Designing a minibinder for a Chryseobacterium integrase-like domain

The binder covers a mostly helical surface of its target, a phage integrase SAM-like domain-containing protein from Chryseobacterium. One stretch offers exposed nonpolar side chains, another offers small residues and accessible backbone, and several acidic groups lie alongside. The binder, 86 residues long, meets this surface with its first and second helices.

Target sequence: MCAKKATKNFLVKTDKFLVDNFKICSFTYYKDNDLLSLFSYRHYLGLVLLNVQKNFQMKYGEVLKPNEQYLVFYKKRGTKIGQTKEERVLESINFLLPIKYSDLYYELMHTYYINEKSDSSSYSISAFFEFLVSFVSANTLDYFIVEL

Starting binder: MSKYEIRERIFLAHKKAVREVQSSPDPGVLIRIRLDLSDVDVEGISEEERNALARSLQRAASHQFEDVKVWFEGNNLYLEARKRAQ

Structure prediction before any mutation:
């Protein structure tokens, strides 16, 4: 007896090279750990979010839940990227995420911005994805069961 | 070597360099890491694309470190960065 799992389209739009880096990191992880049977970009994103959750719990002592006002703000931001004079080639990647991982993404994004005192004009799903790519480059990922 | 393979090798080298900076014992010290890519055909991607790639890697690494610079010079990839003081 399994509860019905709701999913949500989770769209990221950012620098093409960062999307490529994420994809290469994901494939490399599953190949190197003999886990290719589990491979998908959404499974990897779930795994990354669980690793960041562990890291933030250790680093900040807790993962913060955004109140409704913050959630409305983050959802209005969506994939918007702050104005910049730098020219970038943008690429989109879409994840079908279970609601629990969509919620976790917002919680970690909120925790990051509150603790790092980032400029609120750059609070977006896509801007936090840049942190996620940086995180997987700097850290070895532990395996967690990802419930899709 | 395909462009995908070249980029893959570059991303993995950058990852190695990032981890070397992360493991450094001294925050606040500017560290320069040189990664030898002689066995990678980096000329298989244009100078313009290499520069754009370096800028993207630099922007991403700036989430973890201070004073980050990423660039290519000959067959080498460089990362220069300072661990955040804590």
């Amino acid at each position: 007896m399994c509860a019905k799992k709701a999913t949500k389209n989770f769209l990221v739009k950012t620098d093409k090279f960062l999307v490529d880096n994420f994809k290469i990191c994901s494939f490399t992880y599953y190949k190197d750990n003999d886990l290719l049977s589990l491979f998908s970009y959404r499974h990897y994103l779930g795994l990354v979010l669980l690793n960041v959750q562990k890291n933030f719990q250790m680093k900040y002592g807790e993962v913060l839940k955004p109140n409704e006002q913050y959630l409305v703000f983050y959802k209005k931001r969506g994939t918007k990227i702050g104005q910049t004079k730098e020219e970038r080639v943008l690429e989109s990647i879409n994840f079908l995420l279970p609601i629990k991982y969509s919620d976790l993404y917002y919680e970690l994004m909120h925790t990051y911005y509150i603790n790092e005192k980032s400029d609120s004009s750059s609070y977006s799903i896509s801007a936090f994805f840049e942190f996620l790519v940086s995180f997987v480059s700097a850290n070895t990922l532990d395996y967690f069961i990802v419930e899709l | 070597m395909s462009k995908y393979e070249i980029r893959e090798r570059i991303f993995l080298a950058h990852k190695k360099a990032v981890r070397e900076v992360q493991s450094s014992p001294d925050p606040g010290v500017l560290i320069r890491i040189r990664l030898d890519l002689s066995d990678v055909d980096v000329e298989g991607i244009s100078e313009e694309e290499r520069n754009a790639l370096a800028r993207s890697l630099q922007r991403a690494a700036s989430h973890q470190f201070e004073d980050v610079k990423v660039w290519f010079e000959g067959n080498n990839l460089y990362l220069e960065a300072r661990k955040r003081a804590q």

All structures and changes in binding described here are computed, and none is measured. Each design is compared with the working design, meaning the best one so far.

Q: Binder E8, on the first helix, rests against target I24. What comes of E to Q at position 8?

A: A predicted loss, so the swap is dropped. Q8 lacks the negative charge but still meets I24, and the contacts do not explain the difference.

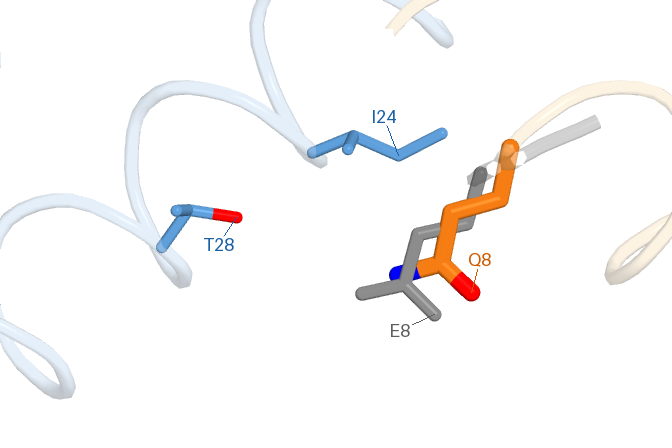
E to Q at position 8 near target I24 and T28, with the old side chain gray, the new one orange and target residues blue. Throughout, dashed lines are the polar contacts of just the one model drawn; the text counts only contacts that most of the models share.

Q: Binder R19 hydrogen-bonds to target T140 and the backbone of S137 and N139, while binder H63 bonds to target Y112 and E130. What about R to F at position 19 with H to Y at position 63?

A: The pair is computed to be strongly unfavorable and is discarded. No reliable bound arrangement emerges. Phenylalanine cannot supply arginine's hydrogen bonds, and tyrosine may be too large for the histidine site, but neither swap can be singled out.

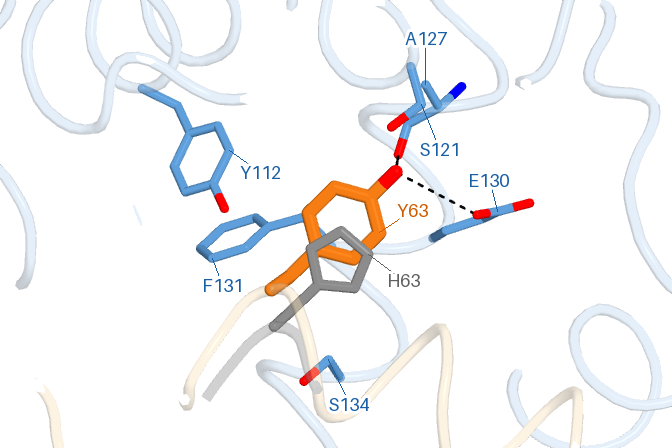
H to Y at position 63, with target Y112, E130, F131 and S134.

Q: Binder F11 lies across target D20, N21 and I24. How does F to L at position 11 fare?

A: It is a far poorer predicted binder, and F11 stays. The variant cannot be placed on the target with any certainty. Since leucine is also nonpolar, the broad, flat shape of the ring may be what matters.

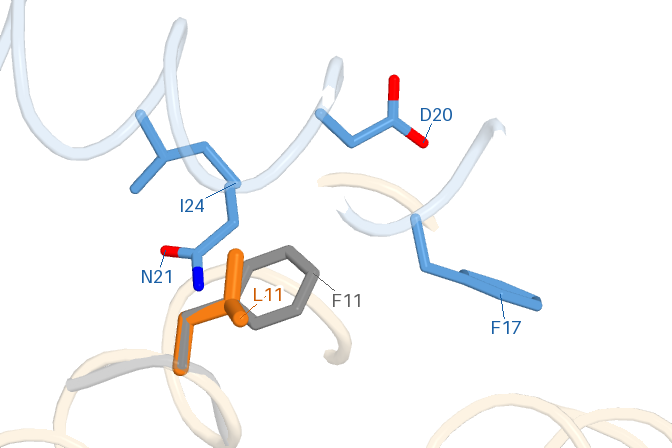
F to L at position 11, overlaid on the earlier pose beside target F17, D20, N21 and I24.

Q: Binder R19 reaches the end of a target helix, from S137 to T140. What follows from R to S at position 19?

A: The swap is predicted to be damaging and is not kept. S19 only grazes S137 and A138, probably being too short to make arginine's hydrogen bonds. A new bond from binder K15 to the backbone of target V136 apparently does not compensate.

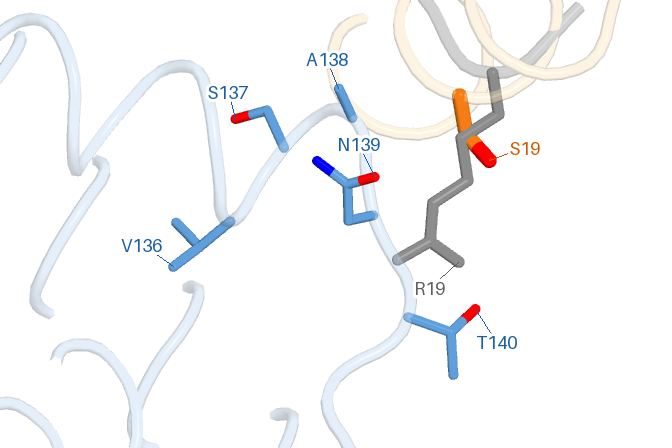
R to S at position 19, with target V136 through T140.

Q: Binder K15 leans on target S137. What does K to R at position 15 do?

A: It brings a predicted gain and enters the working design. R15 still meets S137, while binder R19 trades its bond to target T140 for one to the V136 backbone. The benefit may therefore be indirect, arising from how the neighboring arginine sits.

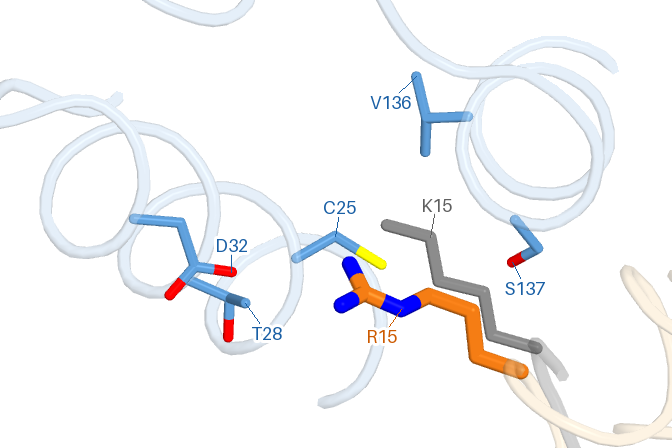
K to R at position 15, with target T28, D32, V136 and S137.

Q: Binder E8 still contacts target I24. How about E to A at position 8?

A: This is computed to be favorable and is carried forward. A8 keeps the I24 contact. Because glutamine brings a predicted loss, removing the charge seems insufficient; a small nonpolar group probably suits isoleucine better than a long polar one.

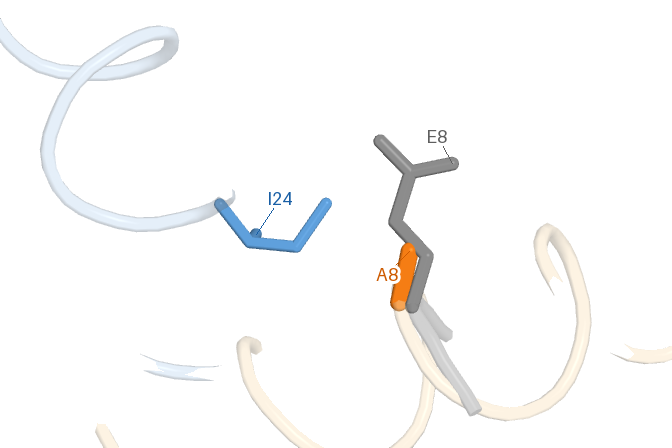
E to A at position 8, beside target I24.

Q: Binder F11 now touches target F17, D20, N21 and I24, and binder R59, on the second helix, forms salt bridges with target D15, E86 and E130. What happens with F to H at position 11 and R to K at position 59?

A: There is a large predicted loss, and neither swap is kept. The binder's placement is too uncertain to describe. Histidine is smaller and more polar than phenylalanine, and lysine is less able than arginine to span several acids, so either could contribute.

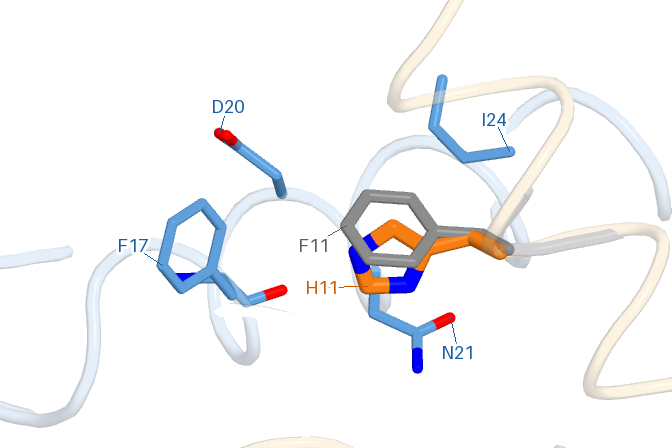
F to H at position 11, overlaid on the earlier pose beside target F17, D20, N21 and I24.

Q: Binder L53 sits against target F17, while binder Q64 hydrogen-bonds to target S134 and touches A138. What of L to W at position 53 with Q to T at position 64?

A: Together they are predicted to be very damaging and are set aside. W53 still meets F17, and T64 bonds to S134 but loses A138. Binder F11 shifts from target F17, D20 and I24 toward C25. The bulky tryptophan may be displacing it, though the effects of the swaps cannot be separated.

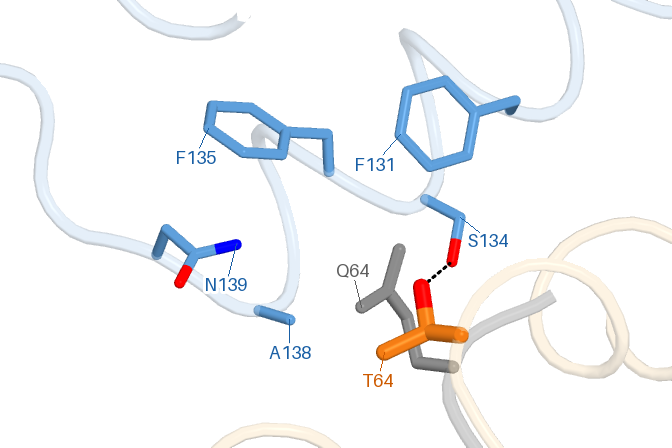
Q to T at position 64, with target F131, S134, F135 and A138.

Q: Binder R19 now bonds to the backbone of target V136, S137 and N139. What is the effect of R to Y at position 19?

A: The result is a much poorer predicted binder, so R19 remains. Y19 merely brushes target S137, A138 and T140, and binder R59 loses its salt bridge to target E86. A rigid ring probably cannot reproduce arginine's grip on the backbone.

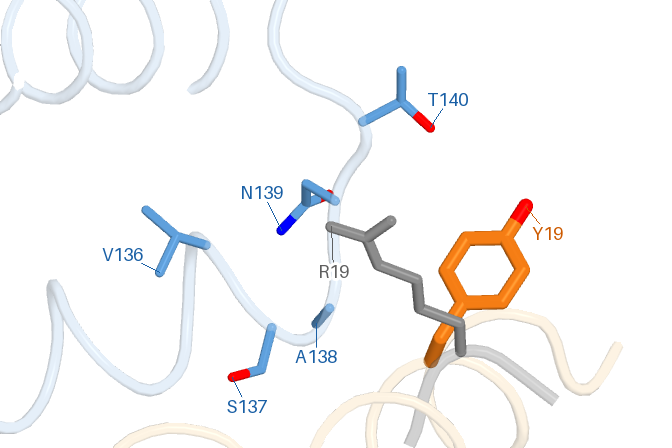
R to Y at position 19, with target V136 through T140.

Q: Binder R7 touches target F17 and pairs with D20, but lies near the positive K16. Binder Q22 skims target A138 and N139. What results from R to L at position 7 and Q to L at position 22?

A: The combination is predicted to be advantageous, and both leucines join the working design. L7 keeps F17 while shedding both the salt bridge and the close approach to K16, and L22 settles against A138. Less charge repulsion, added nonpolar contact or both could account for this.

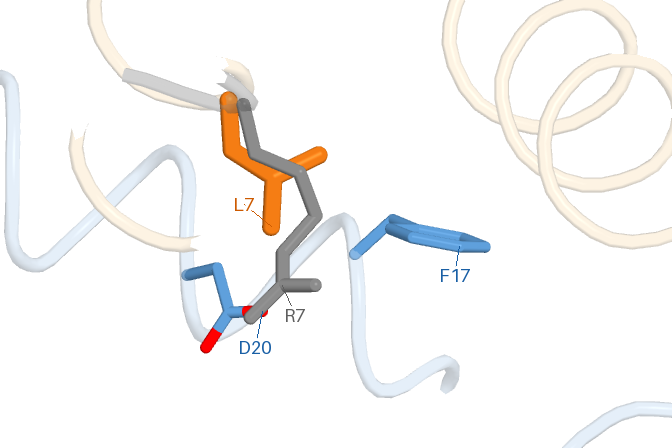
R to L at position 7, with target F17 and D20.

Q: Binder L53 adjoins the ring of target F17. How does L to Q at position 53 turn out?

A: It is computed to be unfavorable, and leucine is retained. Q53 still reaches F17, but a polar amide is probably a poorer partner for the ring. Binder F11 also leaves target D20 and I24 for C25, as in the tryptophan design, suggesting that L53 helps position it.

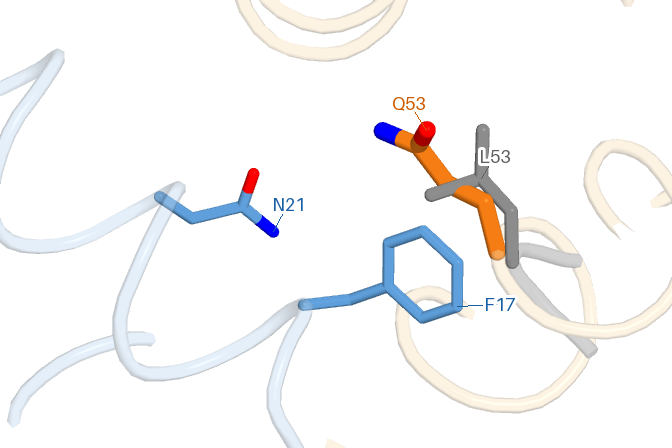
L to Q at position 53, with target F17 and N21.

Q: Binder H14 has no lasting contact with the target, and binder A52 touches target F17. What about H to F at position 14 with A to L at position 52?

A: The pair is predicted to be tolerated, with essentially no change, and the working design stands. F14 likewise finds no regular partner. L52 meets target E87 instead of F17, while binder R55 loses a salt bridge to target E86, so these changes may cancel.

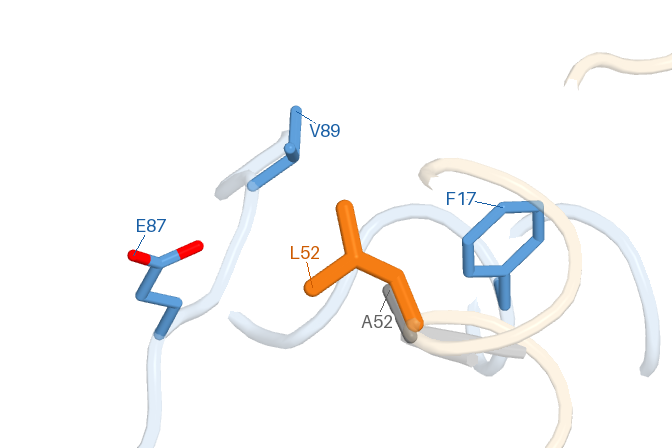
A to L at position 52, with target F17, E87 and V89.

Q: Binder V18 rests on target A138. What comes of V to L at position 18?

A: A large predicted loss, which leaves valine in place. L18 touches both S137 and A138, while binder Q64 loses A138 and binder H63 loses target S134. The longer side chain may act as a wedge, changing how the second helix sits.

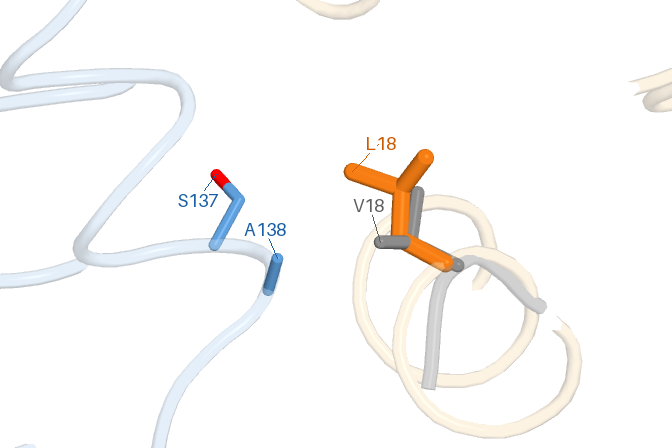
V to L at position 18, with target S137 and A138.

Q: Binder R59 bridges target D15, E86 and E130, and binder Q64 bonds to target S134. How do R to H at position 59 and Q to F at position 64 fare?

A: They are computed to be highly unfavorable and are dropped. H59 hydrogen-bonds to E130 but makes no salt bridges. F64 lies against target S134, F135 and A138 without the hydrogen bond, and binder H63 loses its bond to E130. The added ring contact apparently cannot replace this polar network, though each swap's share is unknown.

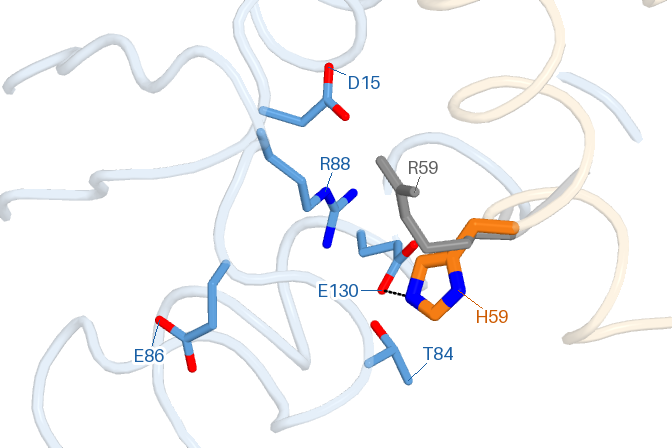
R to H at position 59, with target D15, E86, R88 and E130.

Q: Binder H63 bonds to target Y112 and E130, and binder Q64 meets target S134 and A138. What follows from H to E at position 63 with Q to I at position 64?

A: This design is a far poorer predicted binder and is not adopted. E63 keeps a bond to Y112 and gains a salt bridge with target K117, but puts a negative charge beside E130. I64 makes only glancing contact. The repulsion and the missing S134 bond are both plausible causes.

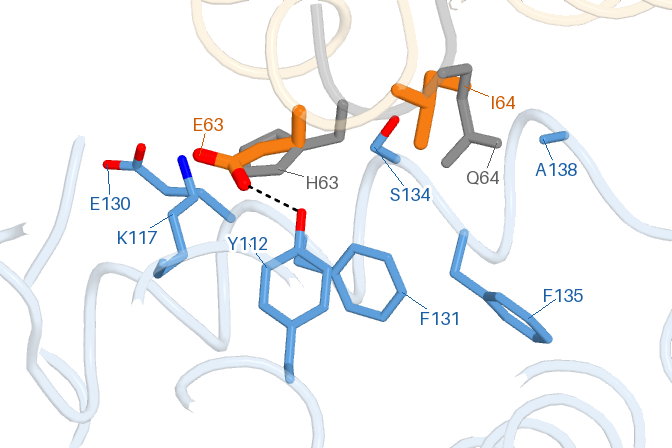
H to E at position 63 and Q to I at position 64, with target Y112, K117, E130, S134 and A138.

Q: Besides its backbone bonds, binder R19 lies against target A138. What does R to L at position 19 do?

A: It gives a predicted loss, so arginine stays. L19 keeps the A138 contact but cannot make the side-chain hydrogen bonds, although binder R15 picks up one to the backbone of target N139. Alongside the serine and tyrosine results, this suggests that the site rewards both reach and hydrogen bonding.

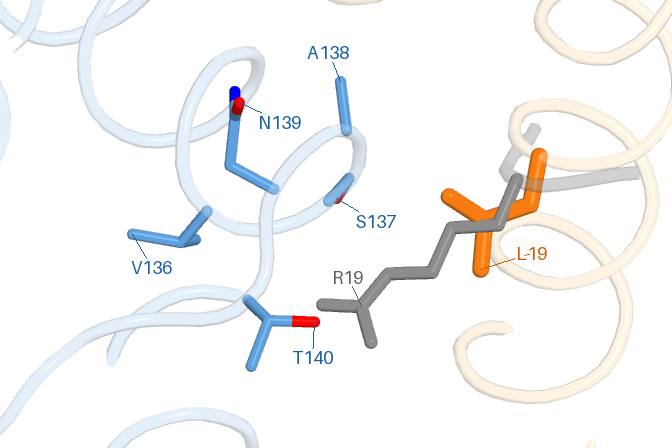
R to L at position 19, with target V136 through T140.

The best design overall carries R to L at position 7, E to A at position 8, K to R at position 15 and Q to L at position 22. It is a far better predicted binder than the start, and its interface is modelled with confidence.

Final binder: MSKYEILARIFLAHRKAVREVLSSPDPGVLIRIRLDLSDVDVEGISEEERNALARSLQRAASHQFEDVKVWFEGNNLYLEARKRAQ

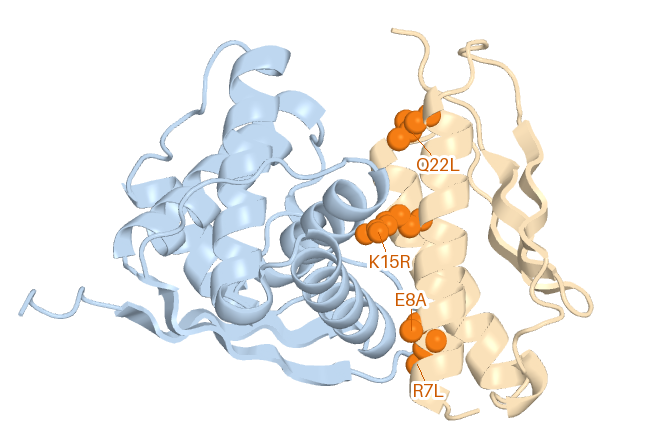
The whole final complex, with the target pale blue, the binder pale orange and side chains that differ from the start as orange spheres.

On the binder's first helix, the predictions favor phenylalanine at position 11 and a small nonpolar residue at position 8, both against target I24. Near the target helix end around S137, they favor arginine at position 15, compact valine at position 18, and arginine at position 19 to donate hydrogen bonds to the backbone. Leucines at positions 7 and 22, facing target F17 and A138, are favored as a pair.

On the second helix, the predictions favor leucine at position 53 against target F17. They also support keeping binder R59 among the target's acids, H63 bonded to target Y112 and E130, and Q64 bonded to target S134, although this evidence comes only from paired swaps. They argue against extra bulk at position 18, a polar amide at position 53, replacing binder F11 or R19, and probably an acid next to target E130. Nonpolar side chains appear useful where they fit a nonpolar neighbor, but are poor predicted substitutes for well-placed hydrogen bonds.